Engineer: What is the target, and where does the binder sit?

Analyst: It is a Rieske (2Fe-2S) domain protein from Cyanophyceae, possibly one domain of a longer chain. The site spans helices and loops, mixing hydrophobic side chains with exposed arginines. All structures and outcomes here are computed predictions, with no assay behind them.

Engineer: The target sequence is: MKENSFTNGKIPARIKTRRDFLTYTLGGTAASVAIAYLFPKVSQGREISLETLCSLYPKNSRCENYLPGSVALDKDGKQIETNALLTTAKSGIPILVKGLPDNSVDYLIIQDGPKIAEYAINPTCTHLGCTVEWDLEKNHFICPCHGSQYDSQGRVLHGPAKRSLPLLTVVVKQNQVRLVAHKPAVDPR

The starting minibinder, of 91 residues, is: PRDDRRDEDLTPEEREERREERREEREYRRDYREIRRRTREYFPELGEDSPRFQAAFESALGLVRILDEPGVSEEEAYRDADRILEDIRQR

Predicted starting complex, target first:
Amino acid sequence: MKENSFTNGKIPARIKTRRDFLTYTLGGTAASVAIAYLFPKVSQGREISLETLCSLYPKNSRCENYLPGSVALDKDGKQIETNALLTTAKSGIPILVKGLPDNSVDYLIIQDGPKIAEYAINPTCTHLGCTVEWDLEKNHFICPCHGSQYDSQGRVLHGPAKRSLPLLTVVVKQNQVRLVAHKPAVDPR
Amino acid sequence: PRDDRRDEDLTPEEREERREERREEREYRRDYREIRRRTREYFPELGEDSPRFQAAFESALGLVRILDEPGVSEEEAYRDADRILEDIRQR
């Protein structure tokens, strides 16, 4: 990486503070930054936003007792309890969950152990937006609209879709599954 | 865009804003250089434009930038960044 390749040869005008950098990497809006500029710093120093820190860095020591994001809900709208879920979950078989504020669904990924993976898969097909479904025989996500296929980690395999399914961050803590509407800091695939 | 007016042509409020912006730019550049150096130390085999290097660098730098807080020293923030870089190296 060239010294300035991350910022295209200079510091972008919108990355002027540590908060601007965070907003830039998360895809935040200029409106959020402008509002922060208009209000005086009443506390004489910014407190760490635990929601921001623990959404991106859930293993940081400051996040031990913080629950970021939204609680995952089962098909009946009940809060998912990690211990109960894992008594019936099968390794390699994803579980459809709700809980994000936009009422969307996502697939929890169950790894060997069994344990809940630290990411979930957004099932919105990257071709034209149909919801992909898990096929037990092929162990693939298959889009019913035009037949795009994705592997068990959501990587695109076949079909008109050309991009992998988006990921979101999952934090398992205090017998809860938390859905964070942000991709993992490091893509696990 | 940059405001090239001289200090005497600014209101007191504009001068304070300019001072803060320049301080923040210096802090960002310092953190950028330091985390880039540490990332190179953790991944000496990777080109800096490789996807894995960029991901590690961005994650570590993002953490340091979030931890810009009166109760968190630079040393503490960089130590937390080292933990991120080590975790990524082991994956």

Tell me whether the Tyr28Glu/Leu67Asp design gains or loses affinity for the target.

Analyst: It loses a great deal of predicted affinity. At the start, binder Tyr28 grazes target Phe6 and Thr7, while binder Leu67 rests against target Leu53 and Arg62. With both turned into acids, no reliable pose emerges. Lost hydrophobic contact is a plausible cause, but the two effects cannot be separated.

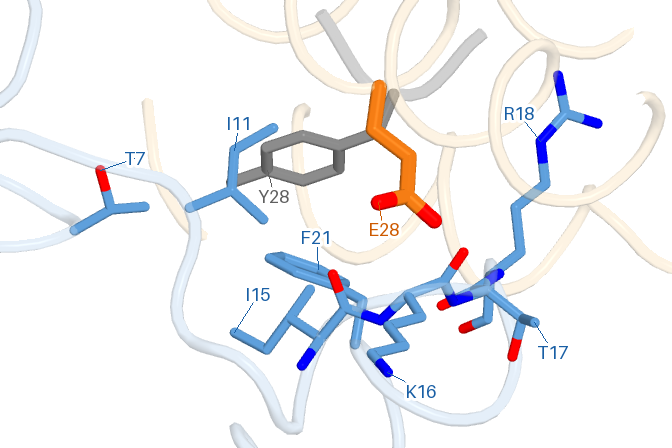
Tyr28Glu overlaid on the earlier pose near target Lys16, Thr17 and Phe21, with the old side chain gray, the new one orange and target residues blue. Only one of the repeated predictions is pictured each time, with dashes for its possible hydrogen bonds; the discussion ignores those that don't recur across predictions.

Engineer: Does Glu76Arg leave affinity intact?

Analyst: No, predicted affinity drops sharply. Glu76, in the binder's third helix, forms a salt bridge with target Arg62. Arginine would turn that attraction into repulsion, which may be why this design cannot be placed with confidence.

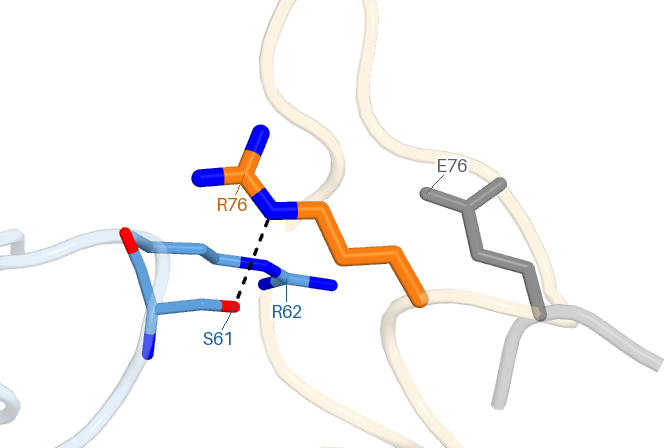
Glu76Arg beside target Ser61 and Arg62.

Engineer: If Glu24Gln were adopted, would it be worth keeping?

Analyst: No, modelled binding declines steeply. Glu24, in the binder's first helix, lies against target Thr17, and with glutamine the pose becomes uncertain. The two side chains are similar in size, so the negative charge probably matters beside this basic stretch of the target.

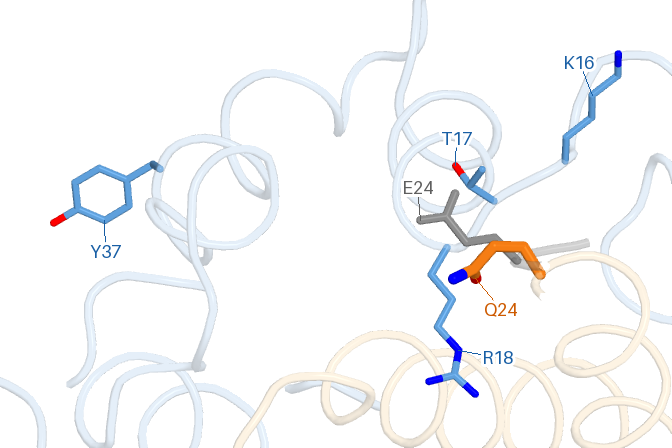
Glu24Gln with target Lys16, Thr17 and Arg18.

Engineer: Relative to the running best, would Glu21Tyr be expected to raise or lower binding?

Analyst: Lower it greatly, most likely. The design has no dependable pose, although Glu21, in the binder's first helix, has no lasting target contact to lose. The contacts do not explain this result.

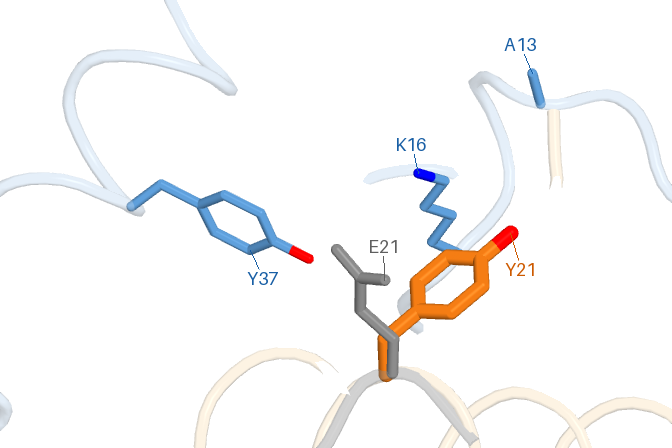
Glu21Tyr overlaid on the earlier pose, with target Ala13, Lys16 and Tyr37.

Engineer: Does Val64Glu/Glu69Ile gain or lose affinity?

Analyst: It is predicted to lose heavily, so the start remains the running best. In the binder's second helix, Val64 brushes target Arg18 and Glu69 lies against target Glu47 and Ile48. The design gives no trustworthy pose, and neither mutation can be blamed alone.

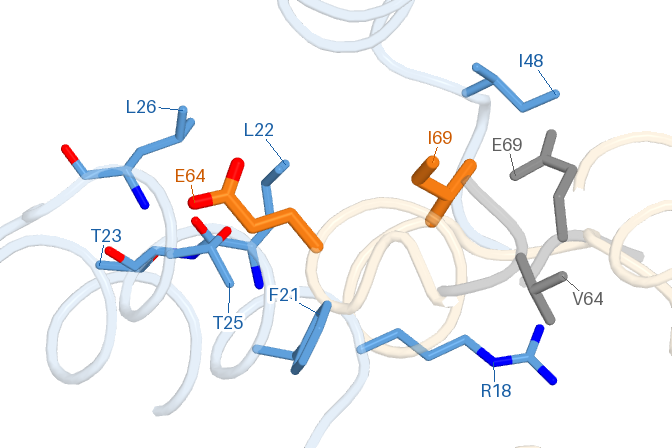
Val64Glu/Glu69Ile overlaid on the earlier pose, with target Arg18, Phe21, Leu22 and Ile48.

Engineer: Does Arg65Leu leave affinity intact?

Analyst: Predicted affinity actually increases, making this the running best. Arg65, in the binder's second helix, holds a positive charge close to target Arg18. Leucine instead nestles against target Arg18 and Phe21, with a backbone hydrogen bond to that arginine, so it probably replaces repulsion with useful packing.

The pose also shifts. Binder Tyr28 meets target Lys16 and Thr17, and binder Asp49 pairs with target Lys10. Target Arg18 loses both the nearby like charge of binder Arg30 and its salt bridge with binder Asp31.

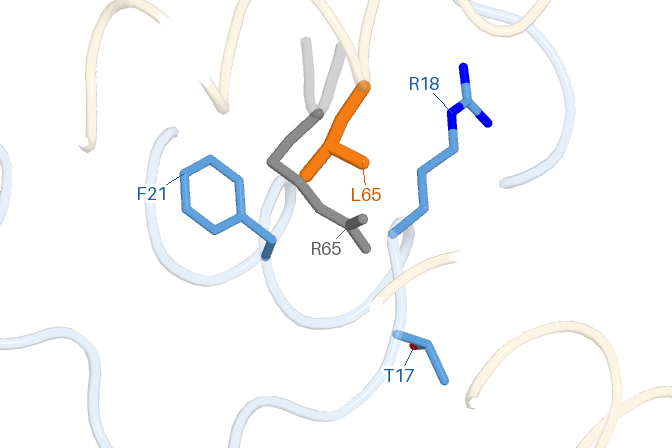
Arg65Leu with target Thr17, Arg18 and Phe21.

Engineer: With Leu65 carried forward, would Leu67Ile/Arg91Pro be worth adopting?

Analyst: No, computed binding declines sharply. Binder Leu67 touches target Leu53 and Arg62, whereas isoleucine reaches only the arginine. Proline at the binder's end removes a like charge near target Lys59 and makes no stable contact. Losing the Leu53 contact may be the cost, though this pair does not isolate it.

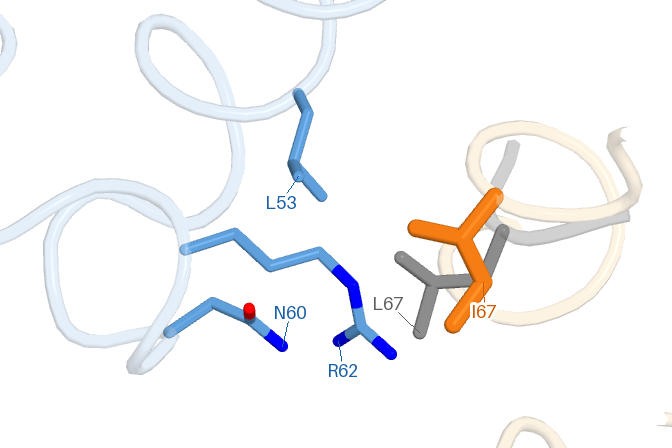
Leu67Ile with target Leu53, Asn60 and Arg62.

Engineer: Would Ser59Glu/Ala77Arg be expected to raise or lower binding?

Analyst: Lower it, most likely. Binder position 59, in the second helix, keeps its backbone hydrogen bond to target Tyr57. Position 77, in the third, has no persistent target contact with either side chain. The contacts leave the decline unexplained.

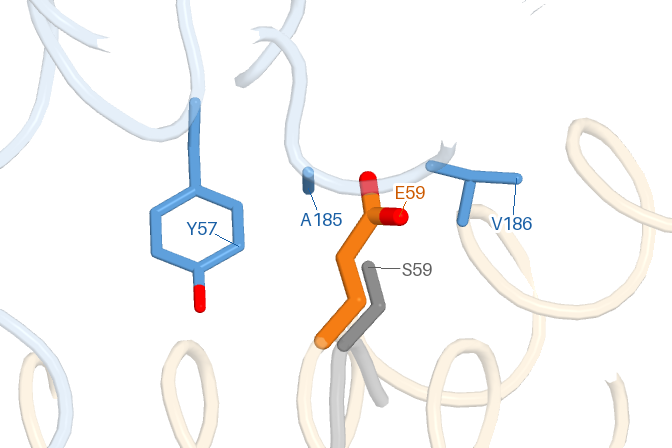
Ser59Glu with target Tyr57, Ala185 and Val186.

Engineer: Tell me whether Ile84Asn gains or loses affinity.

Analyst: It gains predicted affinity and joins Leu65 in the running best. In the binder's third helix, both isoleucine and asparagine only skim target Tyr57. Elsewhere, binder Glu69 gains a hydrogen bond to the backbone of target Ile48, while binder Ile66 and Val72 lose contact with target Leu53 and Arg62, respectively. The benefit may be indirect, as the local contact does not account for it.

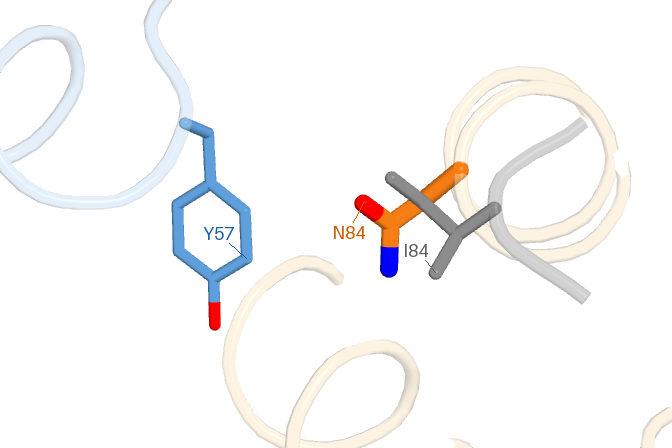
Ile84Asn beside target Tyr57.

Engineer: Does Leu67Asp on its own leave affinity intact?

Analyst: No, predicted affinity falls a long way. Aspartate forms a salt bridge with target Arg62 but gives up leucine's packing against target Leu53. Binder Glu69 also turns to Arg62, leaving target Glu47 and the Ile48 backbone, and binder Glu76 loses its bridge. The new charge pairs apparently cannot replace a well-fitted hydrophobic side chain.

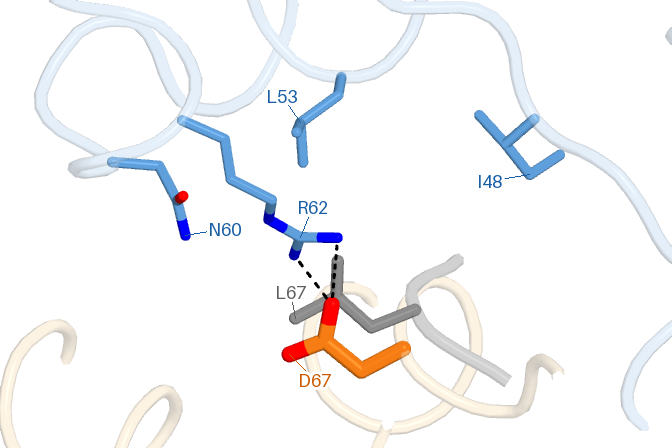
Leu67Asp with target Ile48, Leu53, Asn60 and Arg62.

Engineer: If Glu69Trp were adopted, would it be worth keeping?

Analyst: Not especially; modelled binding barely changes, so it is set aside. Tryptophan retains glutamate's contacts with target Glu47 and Ile48, including the hydrogen bond, and also reaches target Leu53 and Arg62. Touching more of the target does not necessarily improve a design.

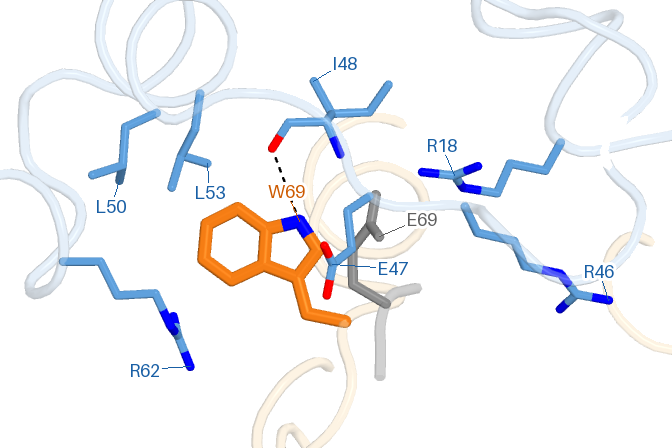
Glu69Trp with target Glu47, Ile48, Leu53 and Arg62.

Engineer: Would Ala56Gly be expected to raise or lower binding?

Analyst: Neither; it would likely leave binding unchanged, and alanine stays. Ala56, in the binder's second helix, only grazes target Val186. Glycine loses that touch, which seems to contribute little.

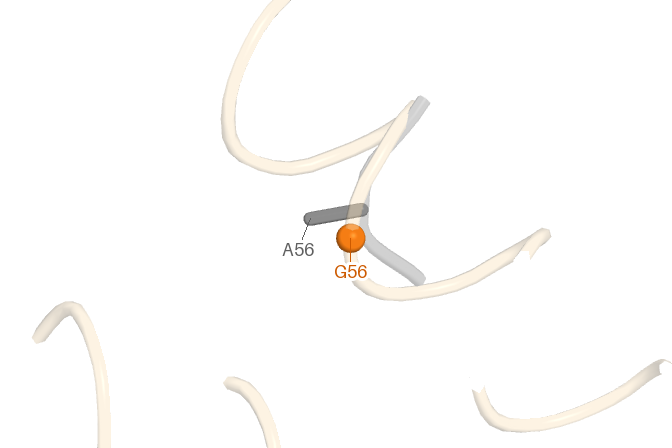
Ala56Gly, with no target residue close enough to be drawn.

Engineer: Tell me whether Leu63Tyr/Pro70Leu gains or loses affinity.

Analyst: It gains predicted affinity, and both second-helix mutations enter the running best. Binder Tyr63 preserves leucine's packing and backbone hydrogen bond with target Tyr57, adds contact with target Leu53 and Asn60, and hydrogen-bonds to the latter. Binder Leu70 reaches target Ile48 and Leu53, where proline has no regular contact.

Binder Ile66 regains target Leu53 and binder Gln54 meets target Gly9, although binder Leu67 leaves target Arg62 and binder Leu65 loses its hydrogen bond. Fuller coverage of the hydrophobic patch may explain the gain, but neither mutation can take the credit alone.

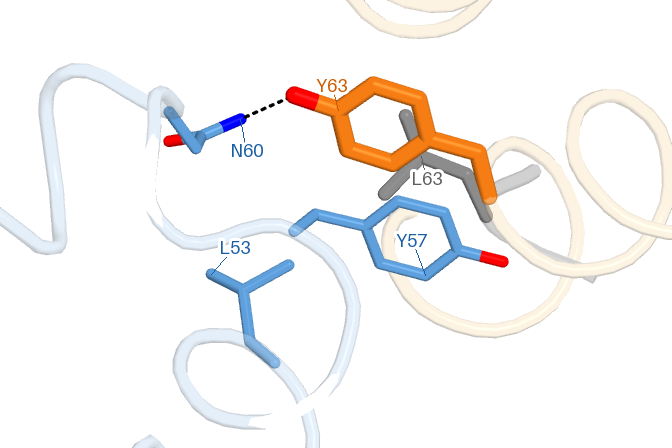
Leu63Tyr with target Leu53, Tyr57 and Asn60.

Engineer: Does Glu20Asp/Glu24Tyr leave affinity intact?

Analyst: No, computed affinity drops. Binder position 20 has no stable target contact either way. Binder Glu24 now touches target Thr17 and forms a salt bridge with target Arg19; tyrosine trades both for packing against target Arg18. Binder Glu25 also loses target Lys16. The missing charge is a likely cause, consistent with Glu24Gln, though Glu20Asp could contribute.

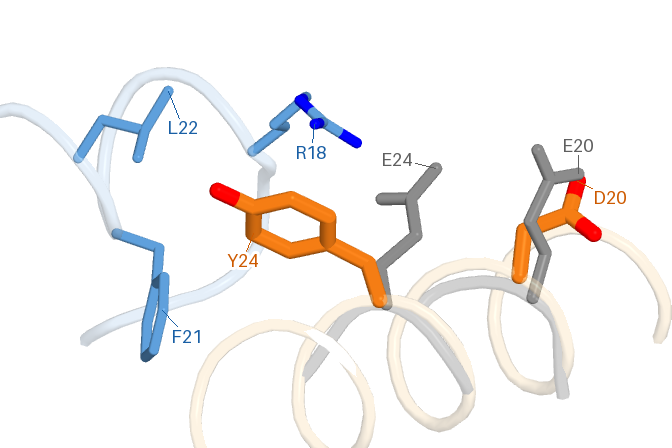
Glu20Asp/Glu24Tyr with the old binder overlaid on the new pose, near target Arg18, Phe21 and Leu22.

Engineer: Would Glu24Asp be worth keeping?

Analyst: Not especially; predicted binding is about the same, and glutamate stays. Aspartate lacks the salt bridge but touches target Thr17 and Arg18 and hydrogen-bonds to the backbone of target Arg18 and Arg19. Binder Glu25 again loses target Lys16, so that contact seems dispensable. Taken together, the designs suggest that binder position 24 wants an acid, of either length.

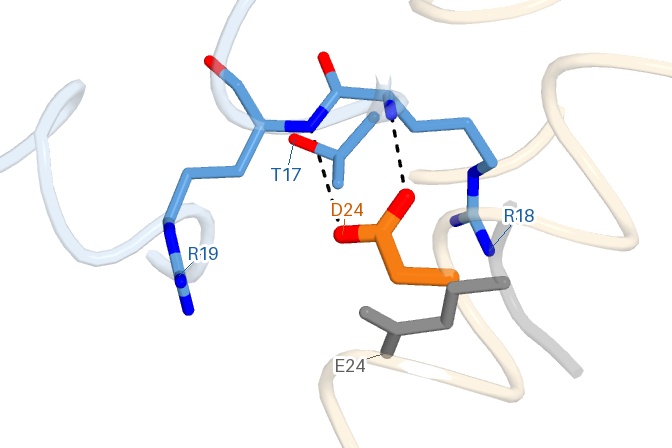
Glu24Asp with target Thr17, Arg18 and Arg19.

Engineer: Relative to the running best, would Pro51Asn raise or lower binding?

Analyst: Neither; binding is expected to hold level, and the mutation is not kept. Pro51, in the binder's second helix, has no lasting target contact, while asparagine hydrogen-bonds to target Lys10. The binder also picks up target Phe6 and Asn8, but its Gln54 and Phe57 stop packing against target Gly9 and Ile11, respectively. These changes may cancel.

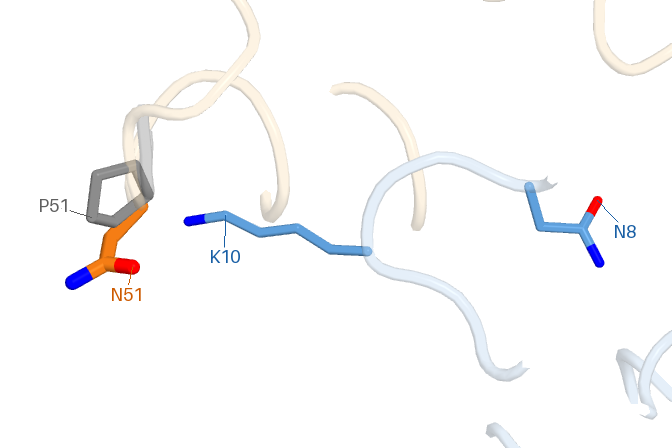
Pro51Asn with target Asn8 and Lys10.

Engineer: Does Tyr63Ala gain or lose affinity?

Analyst: The prediction is a large loss. Alanine still touches target Tyr57, but the hydrogen bonds and the packing against target Leu53 and Asn60 disappear. Binder Ile88 also parts from target Val186. This supports a need for a large side chain here, without showing how much tyrosine improves on leucine.

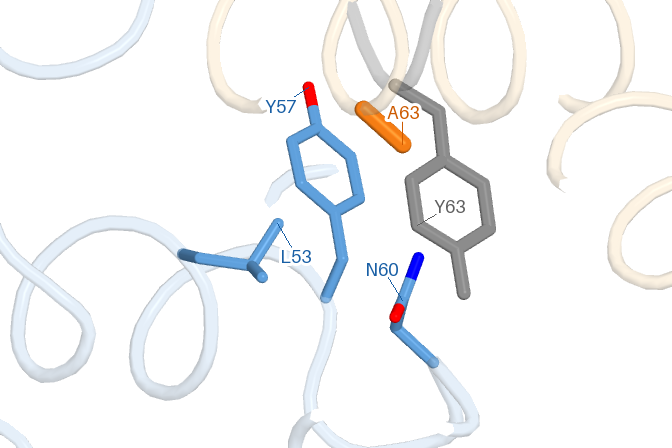
Tyr63Ala with target Leu53, Tyr57 and Asn60.

Engineer: Does Gln54Thr/Asp68Pro leave affinity intact?

Analyst: No, predicted affinity drops steeply. Binder Gln54 lies against target Gly9 and Lys10, hydrogen-bonding to the glycine's backbone, and binder Asp68 forms a salt bridge with target Arg18. After both mutations, no convincing pose remains. Proline removes the charge and may distort the second helix, while threonine may be too short for the hydrogen bond; either could be responsible.

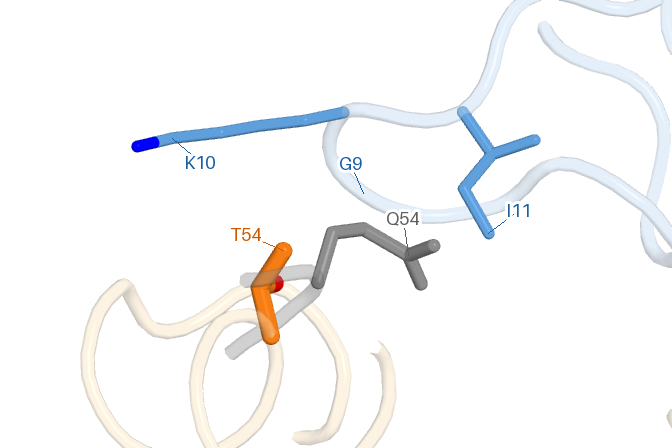
Gln54Thr with target Gly9, Lys10 and Ile11.

Engineer: Which design is best overall?

Analyst: Leu63Tyr/Arg65Leu/Pro70Leu/Ile84Asn, whose predicted binding is far better than the start's, with a confidently modelled interface. Its sequence is: PRDDRRDEDLTPEEREERREERREEREYRRDYREIRRRTREYFPELGEDSPRFQAAFESALGYVLILDELGVSEEEAYRDADRNLEDIRQR

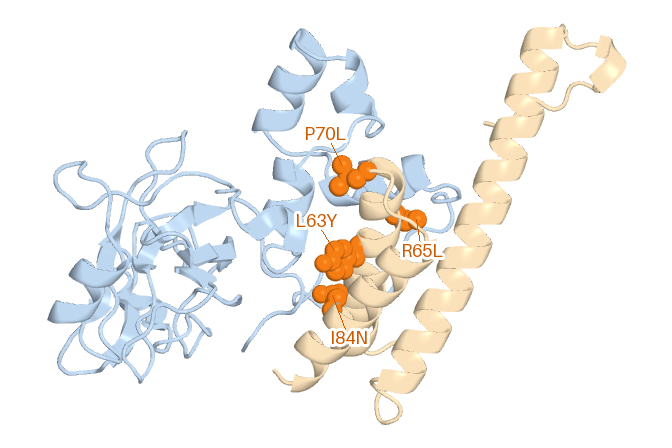
The whole final complex, with the target pale blue, the binder pale orange and side chains that differ from the start as orange spheres.

Engineer: What does this target want from a binder?

Analyst: The predictions favor a largely hydrophobic face on the binder's second helix. Its Tyr63, Ile66, Leu67 and Leu70 together cover target Ile48, Leu53 and Tyr57, with the tyrosine also hydrogen-bonding to target Asn60. Binder Leu65 lies against target Arg18 and Phe21, and binder Tyr28 covers target Ile15 through Thr17.

Around that face, they favor acids opposite the target's arginines: glutamate or aspartate at binder position 24 near target Arg19, and binder Glu76 at target Arg62. Binder Asp68 and Asp80 form further salt bridges, though neither is tested alone. Asparagine is preferred to isoleucine at binder position 84, for unclear reasons.

On the binder, they argue against arginine at 65 or 76, aspartate at 67, alanine at 63 and a neutral residue at 24, and less certainly against isoleucine at 67 or proline at 68. Even positions without target contacts need care, as Glu21Tyr shows.